Fitting an antibody to ribosomal protein bS16

The site on bS16, a protein of the small ribosomal subunit, poses a problem of mixed chemistry. Tyrosines, prolines and a methionine offer nonpolar surface, but they lie among arginine, lysine and acidic side chains. A binder has to cover the former while accommodating the charges around them.

The target sequence is: MAVRIRLRRMGAKKRPYYRLVVADSRVPRDGSYIEAIGSYDPMTEPAVIKVDVEKALLWLSRGAQPSDSARQVLEKAGVLEKYKSGTAAGSGEEGEQNGALAGAGAQDGGTN

The starting design is an antibody Fv: VH: QVQLQESGPGLVAPSQSLSITCTVSGFSLTDYGVNWVRQPPGKGLEWLGMIDDVGITRYNSALKSRLSISKDNSKSQVFLKMNSLHTDDTARYYCARQRGRSLLYWGQGTTLTVSS VL: DIVLTQSPASLSASVGETVTITCRASGNIDGHLAWYQQKQGKSPQLLVYSASKLEDGVPSRFSGSGSGTQYSLKINSLQPEDFGSYYCQHMDIETLTFGGGTKLEIK

Folding the sequences together gives this model.
């Protein structure tokens, strides 16, 4: 089963945003998803990113593949840097980033 | 200081494709979205589309089938492509950096003429 | 999609006069409206955002107001440099829309 991390458009007309979700890759983009692990609001200054870091690290360790935009969200939240370092859920933090950059790309099973 | 600068072909024949580059400085494309806006001679502003800080694109629905917006974060460049040009696509083309729900910084624009 | 209707389409006024330009939205936009000035041959410049917040460096003779579907830009004591075109703008997550514009000309 291929599992993806992707952004799903959400919200009412007054608070549109994206939810960062884990979904089966065979399910349509607006279909059901397994779990929500964060959110992204591009309409603020700066943009608001919220990620459940422990959940994100867990799904990455299970081989979940982020889409290009989800990868950038995870990178800005510092998740990909933590995953690359091999520090699985060491803090238990929920990352909230106001457009801040994480700066590191993910690598499968590696540390840098 | 934030700057945006558009560069394009100037003159293009009908049915051909347009490619315009927006080169930015003073900010990172990973921090801000960029919008494309055009203005035909003597007419108002028309939004074409955008690419946000995480790479999500949106397009004007009337033009969506002909538009493609992409970027290269490392080169600080945003690209606008438009296919199947008509003489009605003659306009000044701007790129603008998004700030929240508004467009604070604009390029000077580049003129495209679509003519035989 | 939200449609913005500006009025008037054109306006003649003298230096020193006070003018008001209106922008009507086809549905509630909850104050998410911006105003731009465009002088002939130049790029648009942001004047007002969030309906009533004046952008840094914009003269205080400009003011925005409104809520719901009805919005206005007021220019007190017009100066020679205020003549040009004015646009309102709304953005949601899906689209960005401009009003049709108002051309402000010297009488």
């Amino acid at each position: 089963m291929a599992v993806r991390i992707r952004l799903r458009r959400m919200g009412a007309k007054k608070r549109p945003y994206y939810r960062l979700v884990v979904a089966d890759s065979r399910v349509p983009r607006d279909g059901s998803y397994i779990e929500a692990i964060g959110s992204y609001d591009p309409m603020t200054e700066p943009a608001v990113i919220k990620v459940d870091v422990e959940k994100a690290l867990l799904w990455l360790s299970r081989g979940a593949q982020p889409s290009d935009s989800a990868r950038q969200v995870l990178e800005k939240a510092g998740v990909l840097e933590k995953y690359k370092s091999g520090t699985a859920a060491g803090s238990g933090e929920e990352g909230e980033q106001n457009g801040a950059l994480a700066g590191a790309g993910a690598q499968d099973g590696g540390t840098n | 200081q934030v700057q945006l600068q558009e560069s394009g072909p100037g003159l293009v024949a009908p049915s051909q494709s347009l490619s315009i580059t927006c080169t930015v400085s003073g900010f990172s494309l990973t921090d801000y979205g960029v919008n494309w806006v055009r203005q035909p001679p003597g007419k108002g502003l028309e939004w074409l589309g955008m690419i946000d800080d995480v790479g999500i694109t949106r397009y004007n629905s009337a033009l969506k089938s002909r538009l493609s917006i992409s970027k290269d974060n490392s080169k600080s460049q945003v690209f606008l492509k438009m296919n199947s040009l008509h003489t009605d696509d003659t306009a000044r083309y701007y790129c603008a950096r998004q700030r929240g729900r508004s467009l604070l910084y604009w390029g000077q624009g580049t003129t495209l003429t679509v003519s035989s | 999609d939200i449609v913005l209707t500006q009025s008037p389409a054109s306006l003649s006024a003298s230096v020193g006069e006070t003018v008001t330009i209106t922008c009507r939205a086809s549905g509630n936009i909850d104050g998410h409206l911006a105003w731009y000035q465009q002088k002939q041959g130049k790029s648009p410049q942001l004047l007002v955002y969030s309906a009533s917040k004046l952008e840094d460096g914009v003269p205080s003779r400009f003011s925005g107001s409104g809520s719901g579907t009805q919005y206005s830009l007021k220019i007190n004591s017009l100066q020679p440099e205020d003549f040009g075109s004015y646009y309102c703008q709304h953005m949601d997550i899906e689209t960005l829309t401009f009003g049709g514009g108002t051309k402000l000309e010297i009488k």

All structures and binding changes here come from computer prediction, and none is measured. Numbering runs sequentially along each chain, with no antibody numbering scheme. Each candidate is made from, and compared with, the best design so far, called the template.

At the start, heavy-chain CDR-H2 lies against target Y18, Y40 and the helix bearing Q72 and V73. CDR-H3 meets the target loop at M43 and E45. Light-chain I93 packs against target P16, Y17, Y18, P42 and M43, while light-chain E94 forms a salt bridge with target R9.

The first candidate carries light-chain D30Y, and the predicted outcome is a large loss of affinity. The aspartate, in CDR-L1, only grazes target K14. With tyrosine there, no reliable complex emerges. Trading a small acid for a bulky ring near a lysine could be costly, but so faint a contact does not explain the size of the loss.

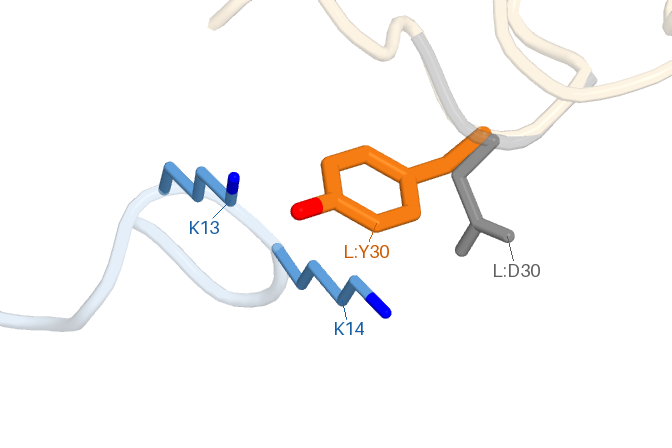
Light-chain D30Y, laid onto the template's pose near target K13 and K14, with the old side chain gray, the new one orange and target residues blue. These views use one predicted model apiece and draw its polar contacts as dashes; the text follows the consensus of the predictions, so the two can differ.

Introducing heavy-chain R58L and R99T together is predicted to lower binding sharply. Heavy-chain R58 in CDR-H2 hydrogen-bonds to target Y18, though it sits near the like charge of target R9. Heavy-chain R99 in CDR-H3 packs against target E45. The candidate has no dependable pose, and the loss cannot be assigned to either substitution.

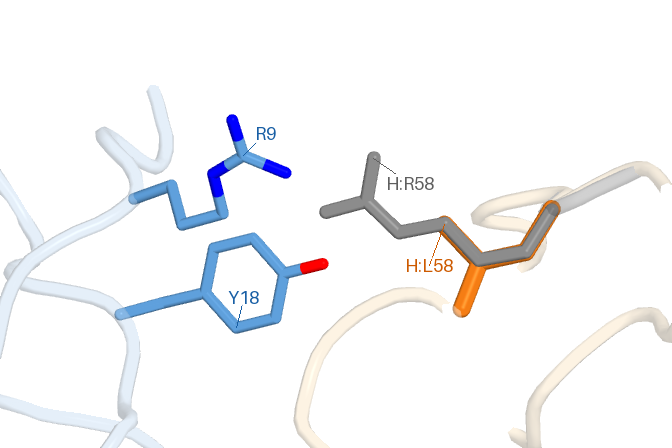
Heavy-chain R58L, laid onto the template's pose, with target R9 and Y18.

When heavy-chain G55I and light-chain I93L are modeled together, the complex is stabilized. The glycine hardly reaches target Q72, whereas isoleucine packs against it. In CDR-L3, leucine keeps all of the old isoleucine's partners and adds target R9, perhaps because its branch lies farther from the backbone. Either change could be responsible, and both enter the template.

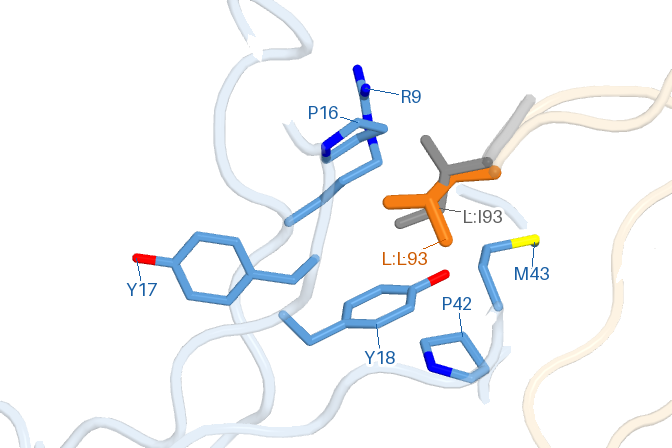
Light-chain I93L with target R9, P16, Y17, Y18, P42 and M43.

For heavy-chain R99F with light-chain D30Y, the computed change in binding is a steep decrease. In the template, the arginine lies against target E45 and the aspartate has no steady partner. The candidate cannot be placed with confidence. Suspicion falls on light-chain D30Y, which did similar damage alone, although the contacts supply no reason.

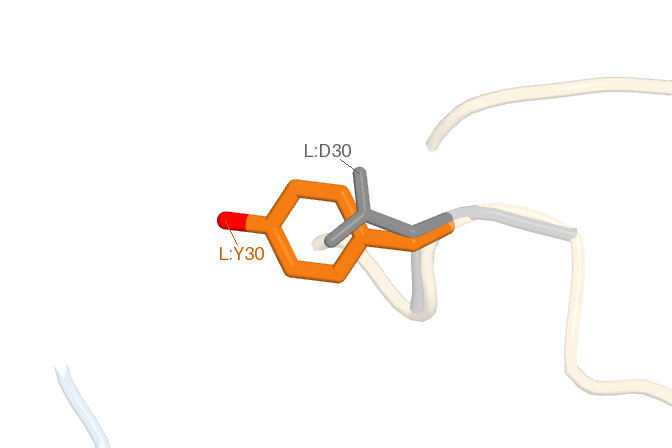
Light-chain D30Y, laid onto the template's pose, with no target residue close enough to draw.

Think of heavy-chain G100R as a predicted downgrade. This CDR-H3 glycine skims the target loop from P42 to E45. Arginine packs against target E45 alone, and heavy-chain Y32 gains a hydrogen bond to the same glutamate. A positive charge beside an acid looks attractive, but the loop may need glycine's small size or flexibility more. The template stays as it is.

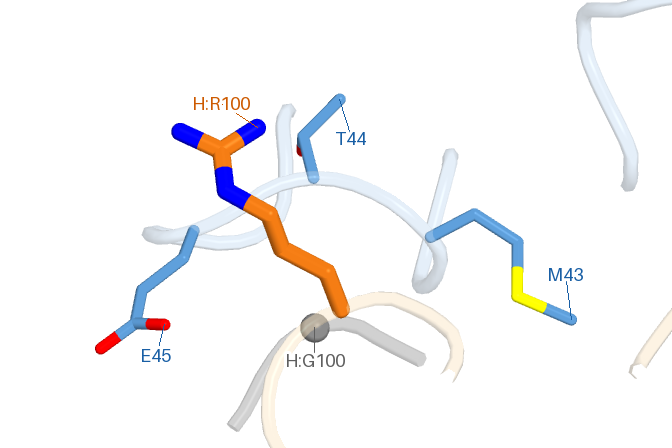
Heavy-chain G100R with target M43, T44 and E45.

With heavy-chain D52L and light-chain M91R in place, the antibody is expected to bind better. The aspartate's hydrogen bond to target Y40 gives way to leucine packing on target P42, a natural nonpolar partner. The light-chain methionine packed against target M43, while the arginine only brushes P42 and M43.

The neighbors adjust too. Heavy-chain Q98 gains a hydrogen bond to the backbone of target P42, and the heavy-chain I55 backbone gains one to target Q72. Heavy-chain I56 trades target L7 and Y40 for S69, and heavy-chain V54 leaves target V73. The gain belongs to the pair of substitutions, and both are carried forward.

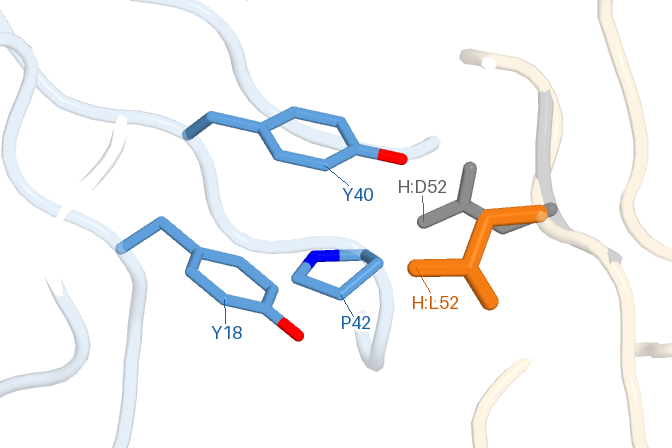
Heavy-chain D52L with target Y18, Y40 and P42, the earlier binder laid onto the new pose.

For heavy-chain R58A, the predicted outcome is a gain of affinity. Alanine gives up the arginine's hydrogen bond to target Y18 and makes no steady contact itself. The pose shifts, light-chain E94 now packs against and hydrogen-bonds to target Y18, and light-chain R91 settles onto target M43. Removing a long cation near target R9 probably eases repulsion and makes room for the glutamate. The earlier leucine also removed this charge, but it was bulkier and came with a second substitution. Alanine joins the template.

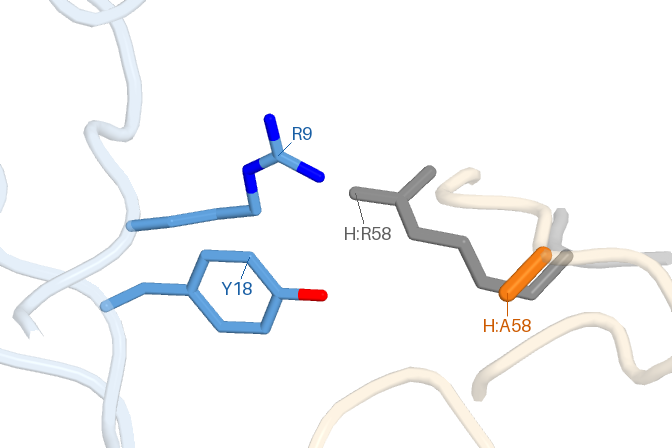
Heavy-chain R58A with target R9 and Y18.

Introducing heavy-chain L52V is predicted to lower binding. In this template the leucine touches both target Y18 and P42, while valine reaches only P42. Both side chains are nonpolar, so valine's shorter reach or its branching next to the backbone is the likely problem. Leucine stays.

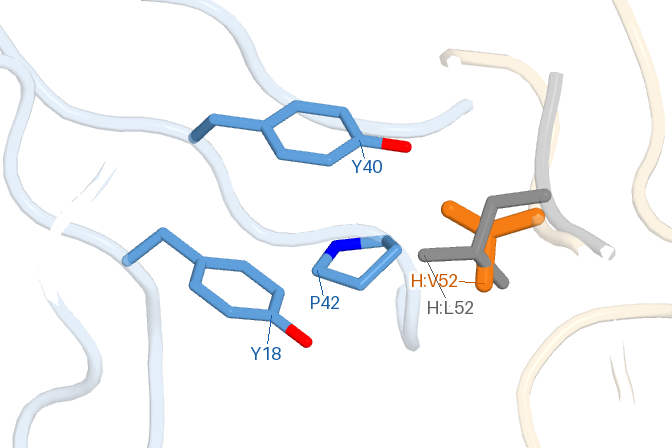
Heavy-chain L52V with target Y18, Y40 and P42.

When heavy-chain L52W and light-chain L93E are modeled together, the complex is strongly destabilized. Tryptophan keeps target P42 and exchanges Y18 for M43. The glutamate contacts only target R9 and Y17, giving up the leucine's hold on P16, Y18, P42 and M43. Light-chain E94 also loses target Y18, and heavy-chain Q98 loses its bond to target P42. A charge on this largely nonpolar patch is a plausible cause, but so is crowding by the tryptophan. Neither is kept.

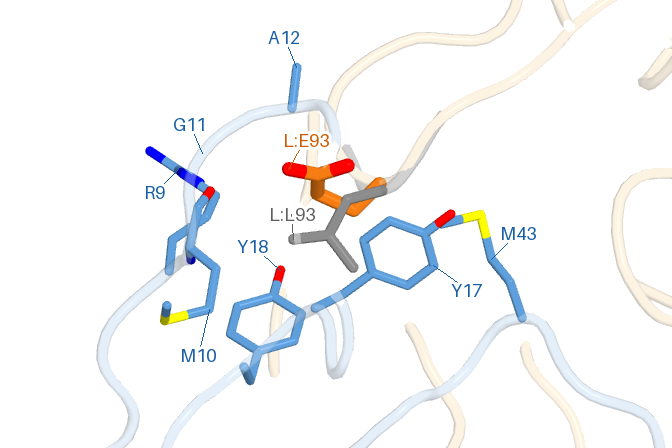
Light-chain L93E with target R9, M10, G11, A12, Y17, Y18 and M43.

For heavy-chain I55G, which restores the starting residue, the computed change in binding is an increase. The packing and backbone hydrogen bond to target Q72 disappear, but heavy-chain V54 regains target V73. Glycine may let CDR-H2 seat that valine better against the helix. This hints that light-chain I93L drove the earlier paired gain, though the surroundings have changed since. Glycine returns to the template.

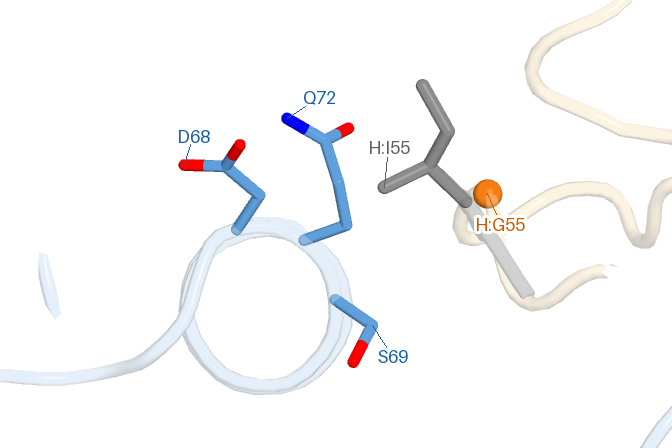
Heavy-chain I55G with target D68, S69 and Q72.

Think of heavy-chain D53E as a neutral substitution for predicted binding. The longer acid keeps the hydrogen bond to target Y40 and packs against its ring, but loses the salt bridge to target K76. Heavy-chain D31 takes over that bridge, while heavy-chain Q98 loses its bond to target P42. The exchanges appear to cancel, and the template keeps aspartate.

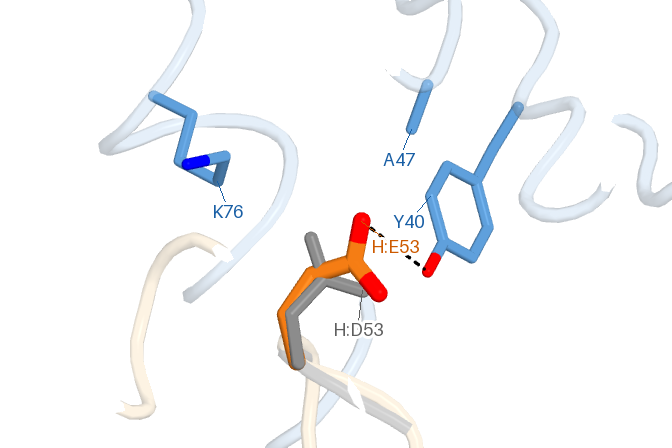
Heavy-chain D53E with target Y40, A47 and K76.

With heavy-chain R99F alone in place, the antibody is expected to bind about the same. Phenylalanine packs against target E45 as arginine did, and the heavy-chain G100 backbone gains a hydrogen bond to that glutamate. The positive charge therefore seems dispensable, which further implicates light-chain D30Y in the earlier pairing. The template is unchanged.

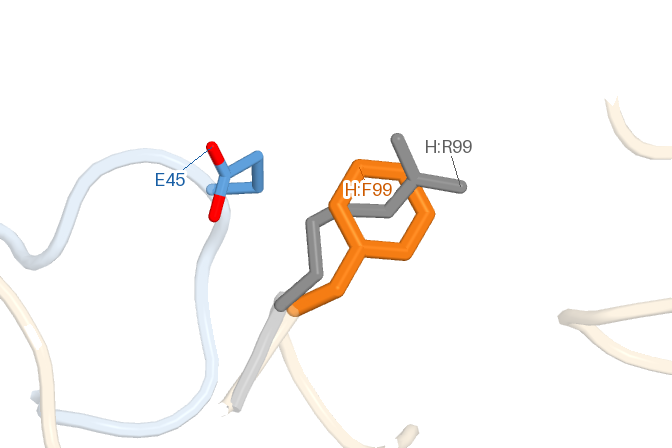
Heavy-chain R99F with target E45.

For heavy-chain Y32F, the predicted outcome is essentially no change in affinity. In the current template, this CDR-H1 tyrosine hydrogen-bonds to target E45. Phenylalanine lacks the hydroxyl and makes only glancing contact. The bond may be worth little because water can satisfy the glutamate instead. Tyrosine remains.

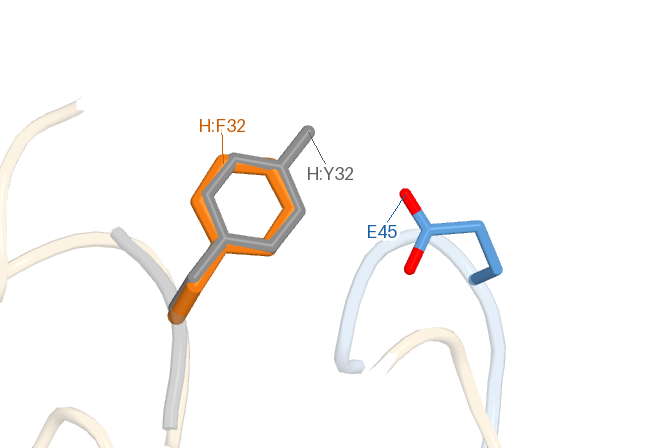
Heavy-chain Y32F with target E45.

Introducing heavy-chain D31G is predicted to leave binding intact. Aspartate and glycine both just skirt target K76. With heavy-chain D53 already pairing with that lysine, a second acid probably adds little. The substitution is not adopted.

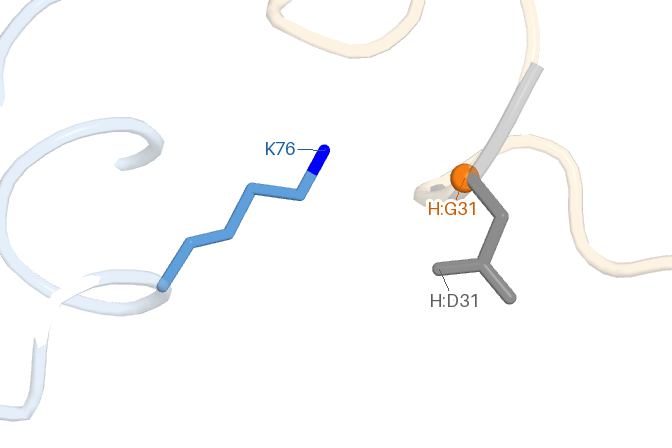
Heavy-chain D31G with target K76.

When heavy-chain L52E is modeled, the stability of the complex is largely unaffected. Leucine now packs only against target P42, and glutamate does likewise, although the pose shifts and heavy-chain Q98 loses its hydrogen bond. Glutamate's methylene groups can presumably stand in for leucine. Set beside the valine result, this suggests that reach and shape matter more here than being nonpolar. The template retains leucine.

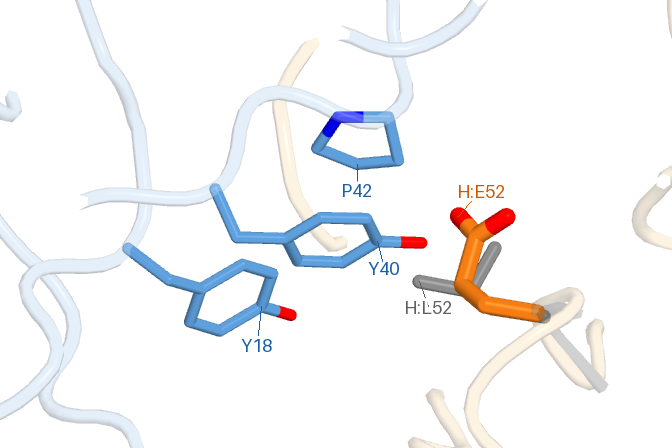
Heavy-chain L52E with target Y18, Y40 and P42.

For heavy-chain T30P, the computed change in binding is negligible. Threonine and proline both hydrogen-bond to target K76 through the backbone, which is probably why the side chain matters little. Threonine stays.

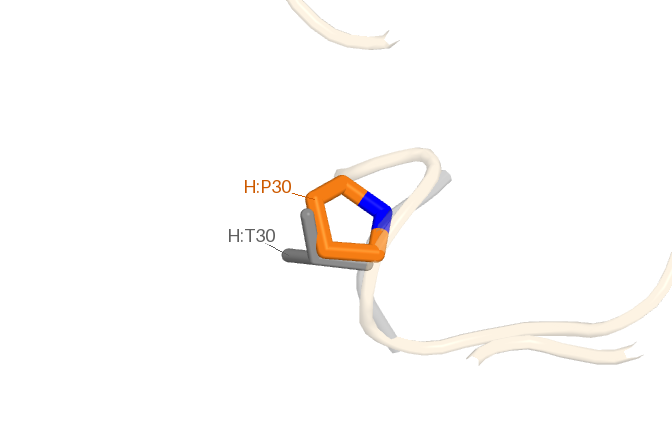
Heavy-chain T30P, with no target residue close enough to draw.

The best design overall is the template reached with heavy-chain I55G. It differs from the start by heavy-chain D52L and R58A and light-chain M91R and I93L. It is predicted to bind far better than the start, and its interface is modeled with confidence.

Its sequence is: VH: QVQLQESGPGLVAPSQSLSITCTVSGFSLTDYGVNWVRQPPGKGLEWLGMILDVGITAYNSALKSRLSISKDNSKSQVFLKMNSLHTDDTARYYCARQRGRSLLYWGQGTTLTVSS VL: DIVLTQSPASLSASVGETVTITCRASGNIDGHLAWYQQKQGKSPQLLVYSASKLEDGVPSRFSGSGSGTQYSLKINSLQPEDFGSYYCQHRDLETLTFGGGTKLEIK

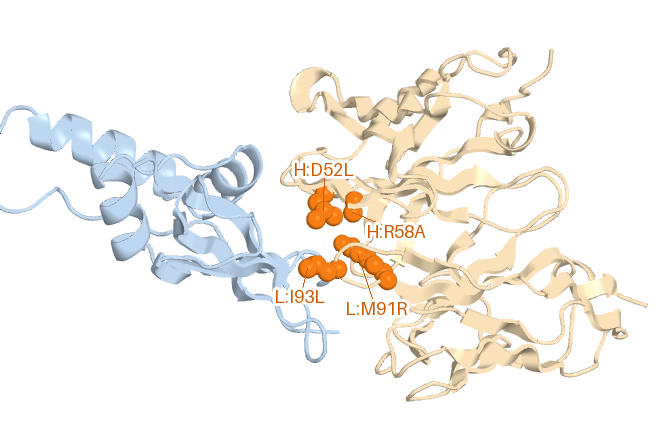
The whole final complex, with the target pale blue, the binder pale orange and side chains that differ from the start as orange spheres.

The predictions favor a nonpolar center with well-placed acids beside it. Light-chain L93 covers target P16, Y17, Y18, P42 and M43. Heavy-chain position 52 needs enough reach against target P42, supplied by leucine or glutamate. Heavy-chain V54 and I56 add nonpolar packing, the first on target Y40, Q72 and V73 and the second on target L7, Y18 and S69. Light-chain R91 and heavy-chain R101 flank target M43, though neither was changed alone.

Among the acids, light-chain E94 pairs with target R9 and R29 and hydrogen-bonds to Y18, while heavy-chain D53 serves target Y40 and K76. Small residues are favored nearby: glycine at heavy-chain 55 and 100, and alanine at heavy-chain 58. Heavy-chain 30, 31, 32 and 99 each tolerate a change without gaining from it.

The predictions argue against arginine at heavy-chain 58 or 100, valine at heavy-chain 52, tyrosine at light-chain 30, and the pairings of heavy-chain L52W with light-chain L93E and heavy-chain R58L with R99T. On this surface, they often favor leaving a neighbor room to fit over adding one more contact.